# Designing a nanobody against a Micromonospora SMI1/KNR4 family protein

How can a binder cover hydrophobic side chains without stranding the charged groups beside them? This site on an SMI1/KNR4 family protein from Micromonospora mixes valines and aromatic rings with aspartates, which need polar partners when they lose water. The structures and binding changes that follow are computed, not measured in a laboratory.

Target sequence: MGAVEEASEQVGVLEQRVAPSPLLARLAVLLAWEGPADTEIDWPALAEAAGHPFPEDYRRYVELFPPGEIGFLKVLHPRRWSAAEDFLTYARNWHAVMNDKAELAGGFPYHFGASPGDLRVWGTVNLDYLLCWQLNEGPPEQWPTVVCDTAMVDPPERYAGTVTELLVDLAEARNPLPVIGYVTEIEGAPYRFSRHE

Starting nanobody: EVQLVESGGGLVQTGDSLRLSCAASGSSFSLNSLAWFRQAPGKQRELVARVHPNGYARYADFAKVRFTISRDTAKQTVYLQMSSLRPEDTAVYYCAVIRSPNVYWGQGTQVTVSS

Predicted starting complex, target first:
Amino acid sequence: MGAVEEASEQVGVLEQRVAPSPLLARLAVLLAWEGPADTEIDWPALAEAAGHPFPEDYRRYVELFPPGEIGFLKVLHPRRWSAAEDFLTYARNWHAVMNDKAELAGGFPYHFGASPGDLRVWGTVNLDYLLCWQLNEGPPEQWPTVVCDTAMVDPPERYAGTVTELLVDLAEARNPLPVIGYVTEIEGAPYRFSRHE
Amino acid sequence: EVQLVESGGGLVQTGDSLRLSCAASGSSFSLNSLAWFRQAPGKQRELVARVHPNGYARYADFAKVRFTISRDTAKQTVYLQMSSLRPEDTAVYYCAVIRSPNVYWGQGTQVTVSS
């Protein structure tokens, strides 16, 4: 009675790779994505270059999904083709722009950077909004997302869930972040994942 | 260069309707968010409504029921339909093009709502 009854369980077991978490697997179904896992990311080196660790759900996401977009939304990806296309270069360029705007505006409640309390860009909605972790000394898996209007017309909005939780909410037409609600009201069909490379 | 020209303001009575228009020229109108702001005497400029390229609109709480923002890409024009106007709606109304991360402003049109 020690071994799993493989013969009686042959139906439906087709996996030749490490299974994603249930939520990430649901996201892949919602986005009609069956692509390969990317297991060649050097997370220790990337964390050292970034100056902070990365949440586990984000790491699992980018290992399953290559660089690409989900309708208007892009999750920044550590895989790079050139310096201009890697996660940190792209994020730091936005941090510079946004910190300059915040200084001129006065009263903006956040700083963009790599220190505890800072916002780290992890995604974009067109050029209109930045999706950022608010870094802190707690577990990276509990870092909230703060959505920032690049034009600073809308005030920042906060989401307590993970990247994958947010993407599932949006793909299921739940709008936990009214400021980016327009991504859930695209005419026609549910989002699809579009690979760039 | 973006140039914005508002029109349709004026003096109206409480309960009236009014439609503001804003014609845009220059850069890519169809790719930008468009907005109306207002500034009452002695107050800070505040968002009234914003519409995205796909037609999704957001409204300030005071505007949600009584105002409608819309856009006509062919005419490069954004509209603000205001109904059931109240004296507290008296303000200079500004059209804006939001070409993120930048905002470009019109010169404004006066709306005055008398009792």
């Amino acid at each position: 009675m020690g071994a799993v009854e493989e013969a009686s369980e042959q139906v439906g077991v087709l996996e030749q790779r490490v299974a994603p978490s249930p939520l990430l697997a649901r996201l892949a179904v919602l986005l009609a994505w069956e692509g390969p896992a990317d297991t060649e990311i050097d997370w220790p080196a990337l964390a050292e270059a970034a100056g902070h660790p990365f949440p586990e759900d984000y790491r699992r996401y980018v290992e399953l999904f290559p660089p690409g977009e989900i309708g208007f939304l892009k999750v920044l990806h550590p895989r790079r083709w050139s310096a201009a296309e890697d996660f940190l270069t792209y994020a730091r360029n936005w941090h510079a722009v946004m910190n300059d705007k915040a200084e001129l505006a006065g009263g903006f409640p956040y700083h963009f950077g790599a220190s505890p309390g800072d916002l780290r860009v992890w995604g974009t909605v067109n050029l209109d909004y930045l999706l950022c972790w608010q870094l802190n000394e707690g577990p990276p898996e509990q870092w909230p997302t703060v959505v920032c209007d690049t034009a600073m017309v809308d005030p920042p909005e906060r989401y307590a869930g993970t990247v994958t939780e947010l993407l599932v909410d949006l793909a299921e037409a739940r709008n936990p972040l009214p400021v980016i609600g327009y991504v859930t009201e695209i005419e026609g069909a549910p989002y699809r994942f579009s690979r760039h490379e | 260069e973006v140039q914005l020209v508002e029109s349709g303001g004026g003096l109206v009575q409480t309960g009236d309707s009014l439609r503001l228009s804003c014609a845009a020229s220059g850069s890519s109108f169809s790719l930008n968010s468009l907005a109306w702001f207002r500034q009452a005497p002695g107050k800070q400029r505040e968002l009234v409504a914003r519409v995205h390229p796909n037609g999704y609109a957001r409204y300030a709480d005071f505007a949600k029921v009584r105002f409608t923002i819309s856009r006509d890409t062919a005419k490069q024009t954004v509209y603000l339909q205001m109904s059931s106007l109240r004296p507290e709606d008296t303000a200079v109304y500004y059209c804006a093009v939001i070409r993120s991360p930048n905002v470009y402003w019109g010169q404004g049109t006066q709306v005055t709502v008398s009792s």

Numbering is sequential along each chain, and residues belong to the binder unless marked as the target's.

Initially, Arg50 and Arg58 in the CDR2 loop meet target aspartates, while framework residues Phe37 and Leu47 join CDR3's Ile98 around target Val153. Each mutant is built from and compared with the reference, the best design so far.

## Leu31Ile and Ser100Gly

Leu31 in CDR1 has no steady partner, while Ser100 in CDR3 hydrogen-bonds to target Asp128. What follows from changing both?

Prediction: The modelled interaction gets stronger, and this mutant becomes the reference. Ile31 grazes target Asn126, the Gly100 backbone hydrogen-bonds to target Thr150, and Pro101 gains packing against target Trp94. Glycine may let the loop settle closer, though either change could contribute.

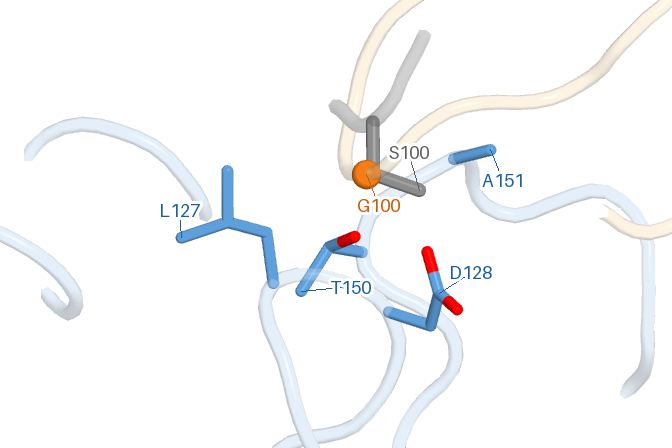
Ser100Gly near target Asp128 and Thr150, with the old residue gray, the new orange and the target's blue. Here and below, any dashes link polar atoms that lie close in one sampled model; the description keeps to bonds found in a majority of the models.

## Pro53Ile and Arg58Asn

In CDR2, Pro53 makes no lasting contact, whereas Arg58 forms a salt bridge with target Asp154 and rests against target Val179. How do isoleucine and asparagine compare?

Prediction: Computed binding is weaker. Ile53 finds no partner, and Asn58 only brushes target Asp154. Lost packing against target Val179 may be responsible, but the two changes cannot be separated.

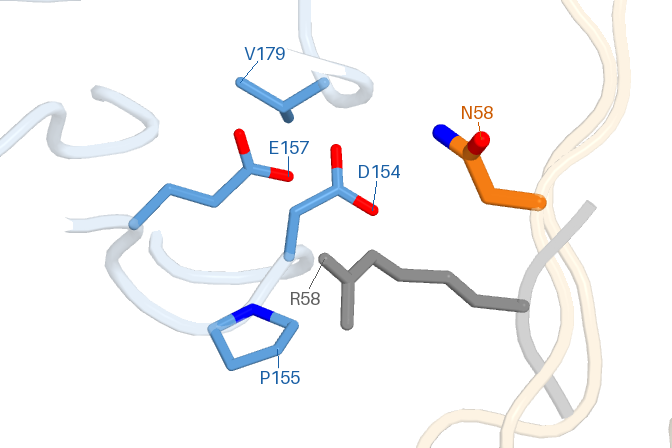
Arg58Asn near target Asp154 and Val179.

## Pro53Met

What happens if the unengaged Pro53 alone becomes a flexible methionine?

Prediction: Computed binding is essentially unchanged, so the reference stays. Met53 skims target Asn126, and contacts appear elsewhere, including a hydrogen bond from Asn32 to target Asp128, without evident benefit.

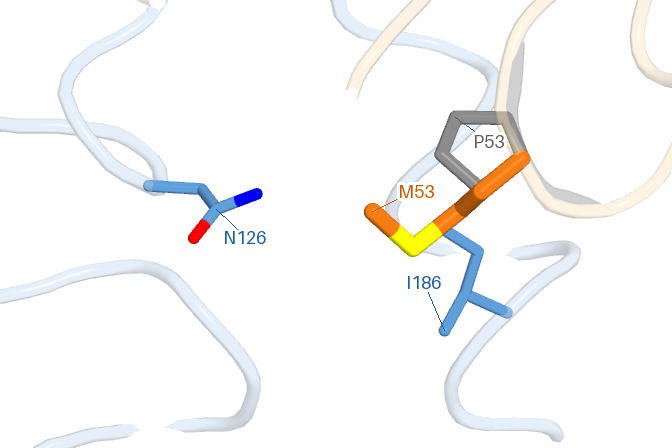
Pro53Met near target Asn126 and Ile186, with the old binder laid onto the new pose.

## Arg50Asn and Asn54Leu

Arg50 forms salt bridges with target Asp149 and Asp154, and its CDR2 neighbor Asn54 lies against target Tyr182. What does a less polar pair do?

Prediction: The calculation strongly disfavors it and yields no reliable binding arrangement. Leaving the aspartates without arginine's charge is a plausible cause, although Leu54 may share the blame.

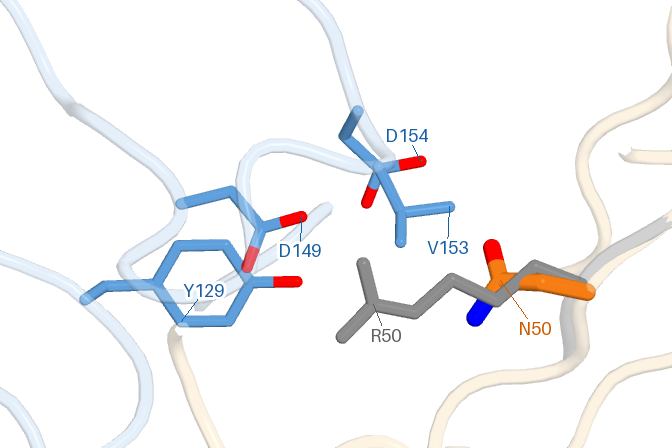
Arg50Asn laid onto the earlier pose, near target Asp149 and Asp154.

## Ser30Ala and Asn102Asp

Neither Ser30 in CDR1 nor Asn102 in CDR3 steadily touches the target. What comes of removing a hydroxyl and adding a negative charge?

Prediction: The modelled interaction stays about level, and the reference is kept. Both new residues also lack steady contacts, probably explaining the indifference.

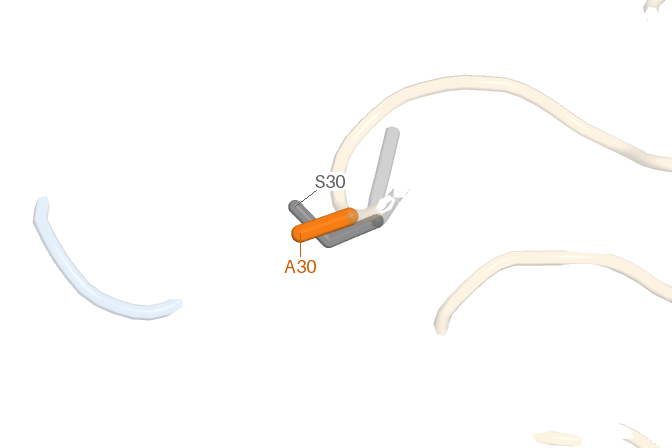
Ser30Ala, with no target residue close enough to draw.

## Arg58Ser and Pro101Leu

Arg58 contacts target Asp154 and Val179. Pro101 in CDR3 nestles against target Trp94, Lys101 and Thr150, its backbone hydrogen-bonding to that lysine. How does shrinking one residue and enlarging the other play out?

Prediction: The modelled interaction gets weaker. Ser58 hydrogen-bonds to target Asp154, but Leu101 scarcely reaches target Trp94 and Leu127. The binder shifts, parting Phe37 from target Val153 and breaking Gly100's bond to target Thr150. Either change might disturb the fit.

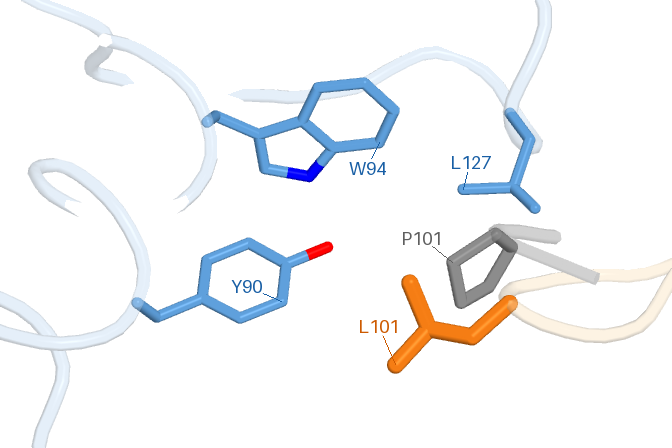
Pro101Leu near target Trp94 and Leu127, with the old binder laid onto the new pose.

## Pro101Glu

Pro101 touches target Lys101 as well as target Trp94 and Thr150. How does an acid fare beside that lysine?

Prediction: It is disfavored by the calculation. Glu101 keeps these contacts and adds a backbone hydrogen bond to target Thr150, so contacts do not explain the result. Proline's rigidity may matter.

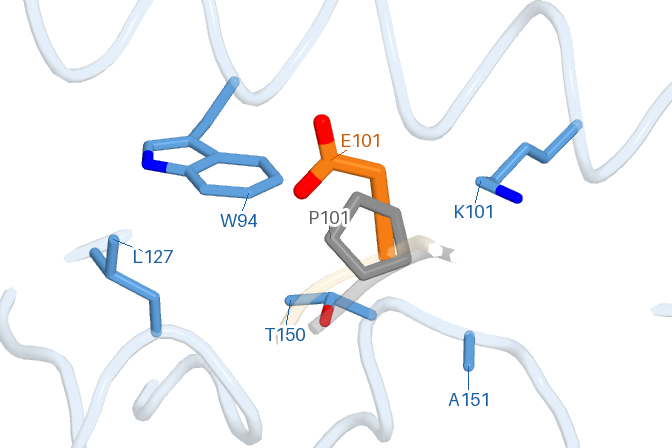
Pro101Glu among target Trp94, Lys101 and Thr150.

## Arg58Leu

Arg58 offers charge to target Asp154 and packing to target Val179. What if it becomes purely hydrophobic?

Prediction: Computed binding is much stronger, making this mutant the reference. Leu58 gives up the salt bridge but still lies against target Val179. His52 gains a hydrogen bond to that valine's backbone, the Ile31 backbone bonds to target Asn126, and Asn54 meets target Glu185. Apparently compact nonpolar packing matters more here than charge, perhaps letting neighboring residues seat better.

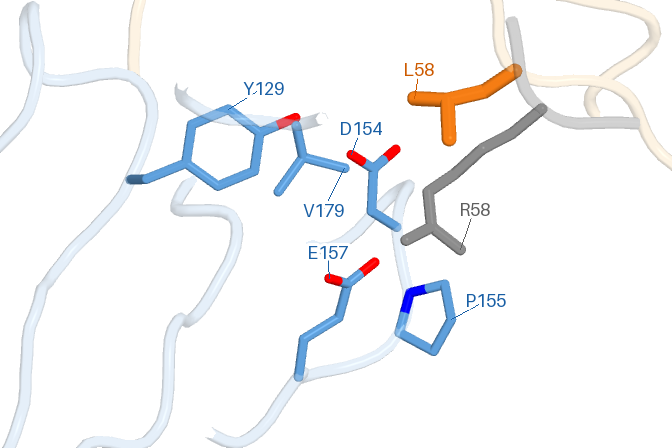
Arg58Leu near target Tyr129, Asp154 and Val179.

## Tyr56Asp

Tyr56 in CDR2 now covers target Pro178 and Val179. What is the effect of a small acid here?

Prediction: The modelled interaction gets much weaker. Asp56 merely grazes target Tyr182, while Ile31 loses its contacts with target Phe72 and Asn126. A carboxylate probably makes a poor cover for this nonpolar helical patch.

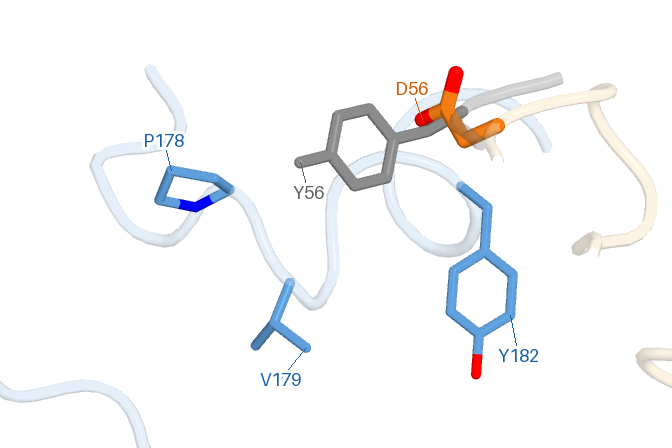
Tyr56Asp near target Pro178, Val179 and Tyr182.

## Arg50Lys and Pro53Leu

Arg50 pairs with target Asp149 and Asp154, and Pro53 now leans on target Tyr182. What happens when charge is preserved but shapes change?

Prediction: Computed binding is far weaker. Lys50 retains both salt bridges and hydrogen-bonds to target Tyr129, but Leu53 has no steady contact, and Ile31 and His52 lose hydrogen bonds. Charge alone seems insufficient; arginine's shape, proline's packing or both may count.

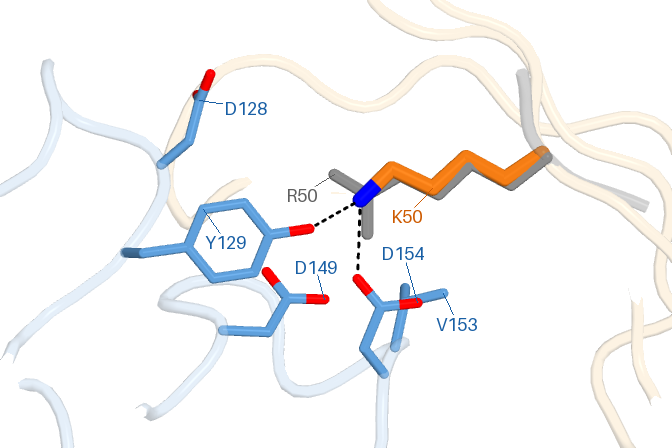
Arg50Lys near target Tyr129, Asp149 and Asp154.

## Arg50Ser and Asn54Arg

Arg50 bridges the target aspartates, while Asn54 touches target Tyr182 and hydrogen-bonds to target Glu185. What if the positive charge moves to position 54?

Prediction: The mutant is heavily disfavored by the calculation, with no dependable placement on the target. As with Arg50Asn, lost salt bridges are a likely cause, but again position 54 changes too.

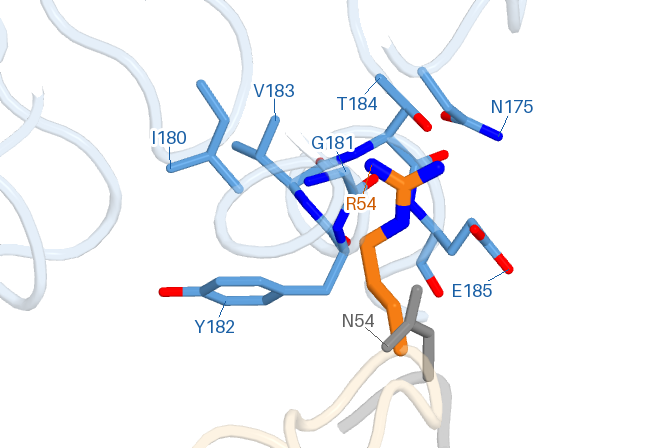
Asn54Arg laid onto the earlier pose, near target Tyr182 and Glu185.

## Gly100Ser

The Gly100 backbone now hydrogen-bonds to target Asp128 and Thr150. What does restoring the original serine do?

Prediction: The modelled interaction gets far weaker. Ser100 touches target Leu127 and hydrogen-bonds to target Asp128, but glycine's backbone bonds disappear, as do bonds from Ile31 and His52. This isolates glycine's value in the current reference, probably because it allows a close backbone approach.

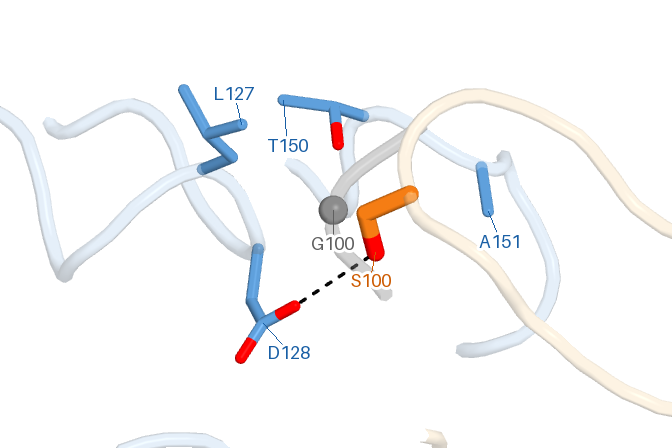
Gly100Ser near target Leu127, Asp128 and Thr150.

## Pro101Asn

Pro101 sits against target Trp94 and Thr150, with a backbone bond to target Lys101. How does a neutral amide compare?

Prediction: Computed binding is much weaker. Asn101 makes backbone hydrogen bonds to target Lys101 and Thr150 but leaves target Trp94, and His52's contacts rearrange. Together with the glutamate result, this suggests that proline supplies loop shape as well as packing.

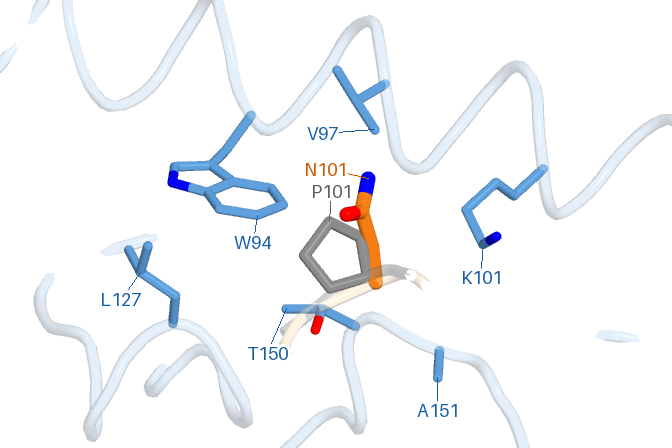
Pro101Asn near target Trp94, Lys101 and Thr150.

## Tyr56Leu

Tyr56 lies across target Pro178 and Val179. What happens with an aliphatic side chain instead?

Prediction: The calculation disfavors it by a wide margin. Leu56 reaches only target Pro178, and His52 loses its bond to the target Val179 backbone. Spanning this patch seems to take a broad ring.

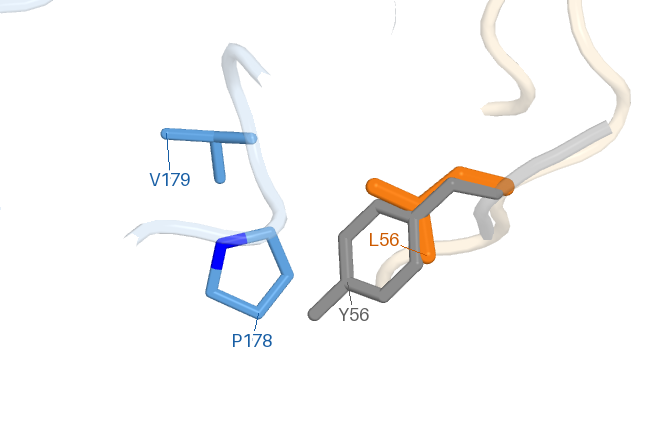
Tyr56Leu beside target Pro178 and Val179.

## Asn54Thr

Asn54 rests against target Tyr182 and Glu185, hydrogen-bonding to the latter. How does another small polar residue fare?

Prediction: The modelled interaction gets much weaker. Thr54 only brushes target Tyr182, and His52 and Tyr56 lose contacts with target Val179. Branched threonine probably lacks the amide's reach.

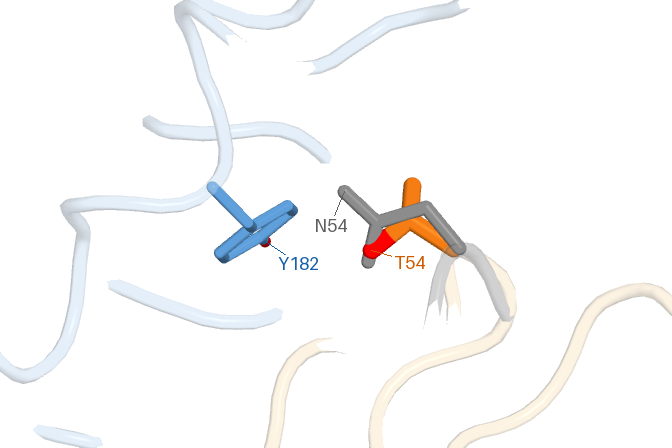
Asn54Thr near target Tyr182, with the old binder laid onto the new pose.

## The design with Leu31Ile, Arg58Leu and Ser100Gly

The best design carries these three changes, and its predicted binding is far stronger than the starting nanobody's.

Final sequence: EVQLVESGGGLVQTGDSLRLSCAASGSSFSINSLAWFRQAPGKQRELVARVHPNGYALYADFAKVRFTISRDTAKQTVYLQMSSLRPEDTAVYYCAVIRGPNVYWGQGTQVTVSS

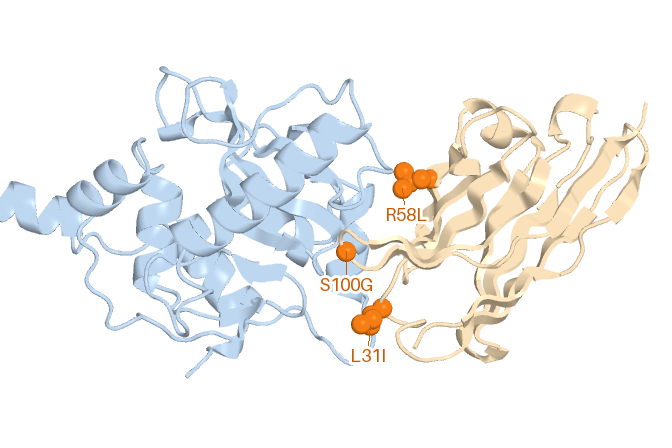
The final complex, with the target pale blue, the binder pale orange and the changed side chains as orange spheres.

So what does this target want? The predictions favor arginine at position 50, facing target Asp149 and Asp154, although it is never changed alone. On the target's helical patch they favor aromatic Tyr56 and aliphatic Leu58, with Asn54's amide reaching target Glu185. In CDR3 they favor Gly100 for backbone hydrogen bonds and rigid Pro101 against target Trp94.

The modelled interface also places Phe37, Leu47 and Ile98 around target Val153, His52 and Pro53 against target Tyr182, and Ile31 against target Phe72, though their separate contributions to this design are untested.

The predictions argue against removing the charge at 50, putting small polar residues at 58, adding a side chain at 100, or replacing the rings at 56 and 101. Even chemically similar replacements at 54 and 56 are disfavored, suggesting that this site selects for shape as much as polarity.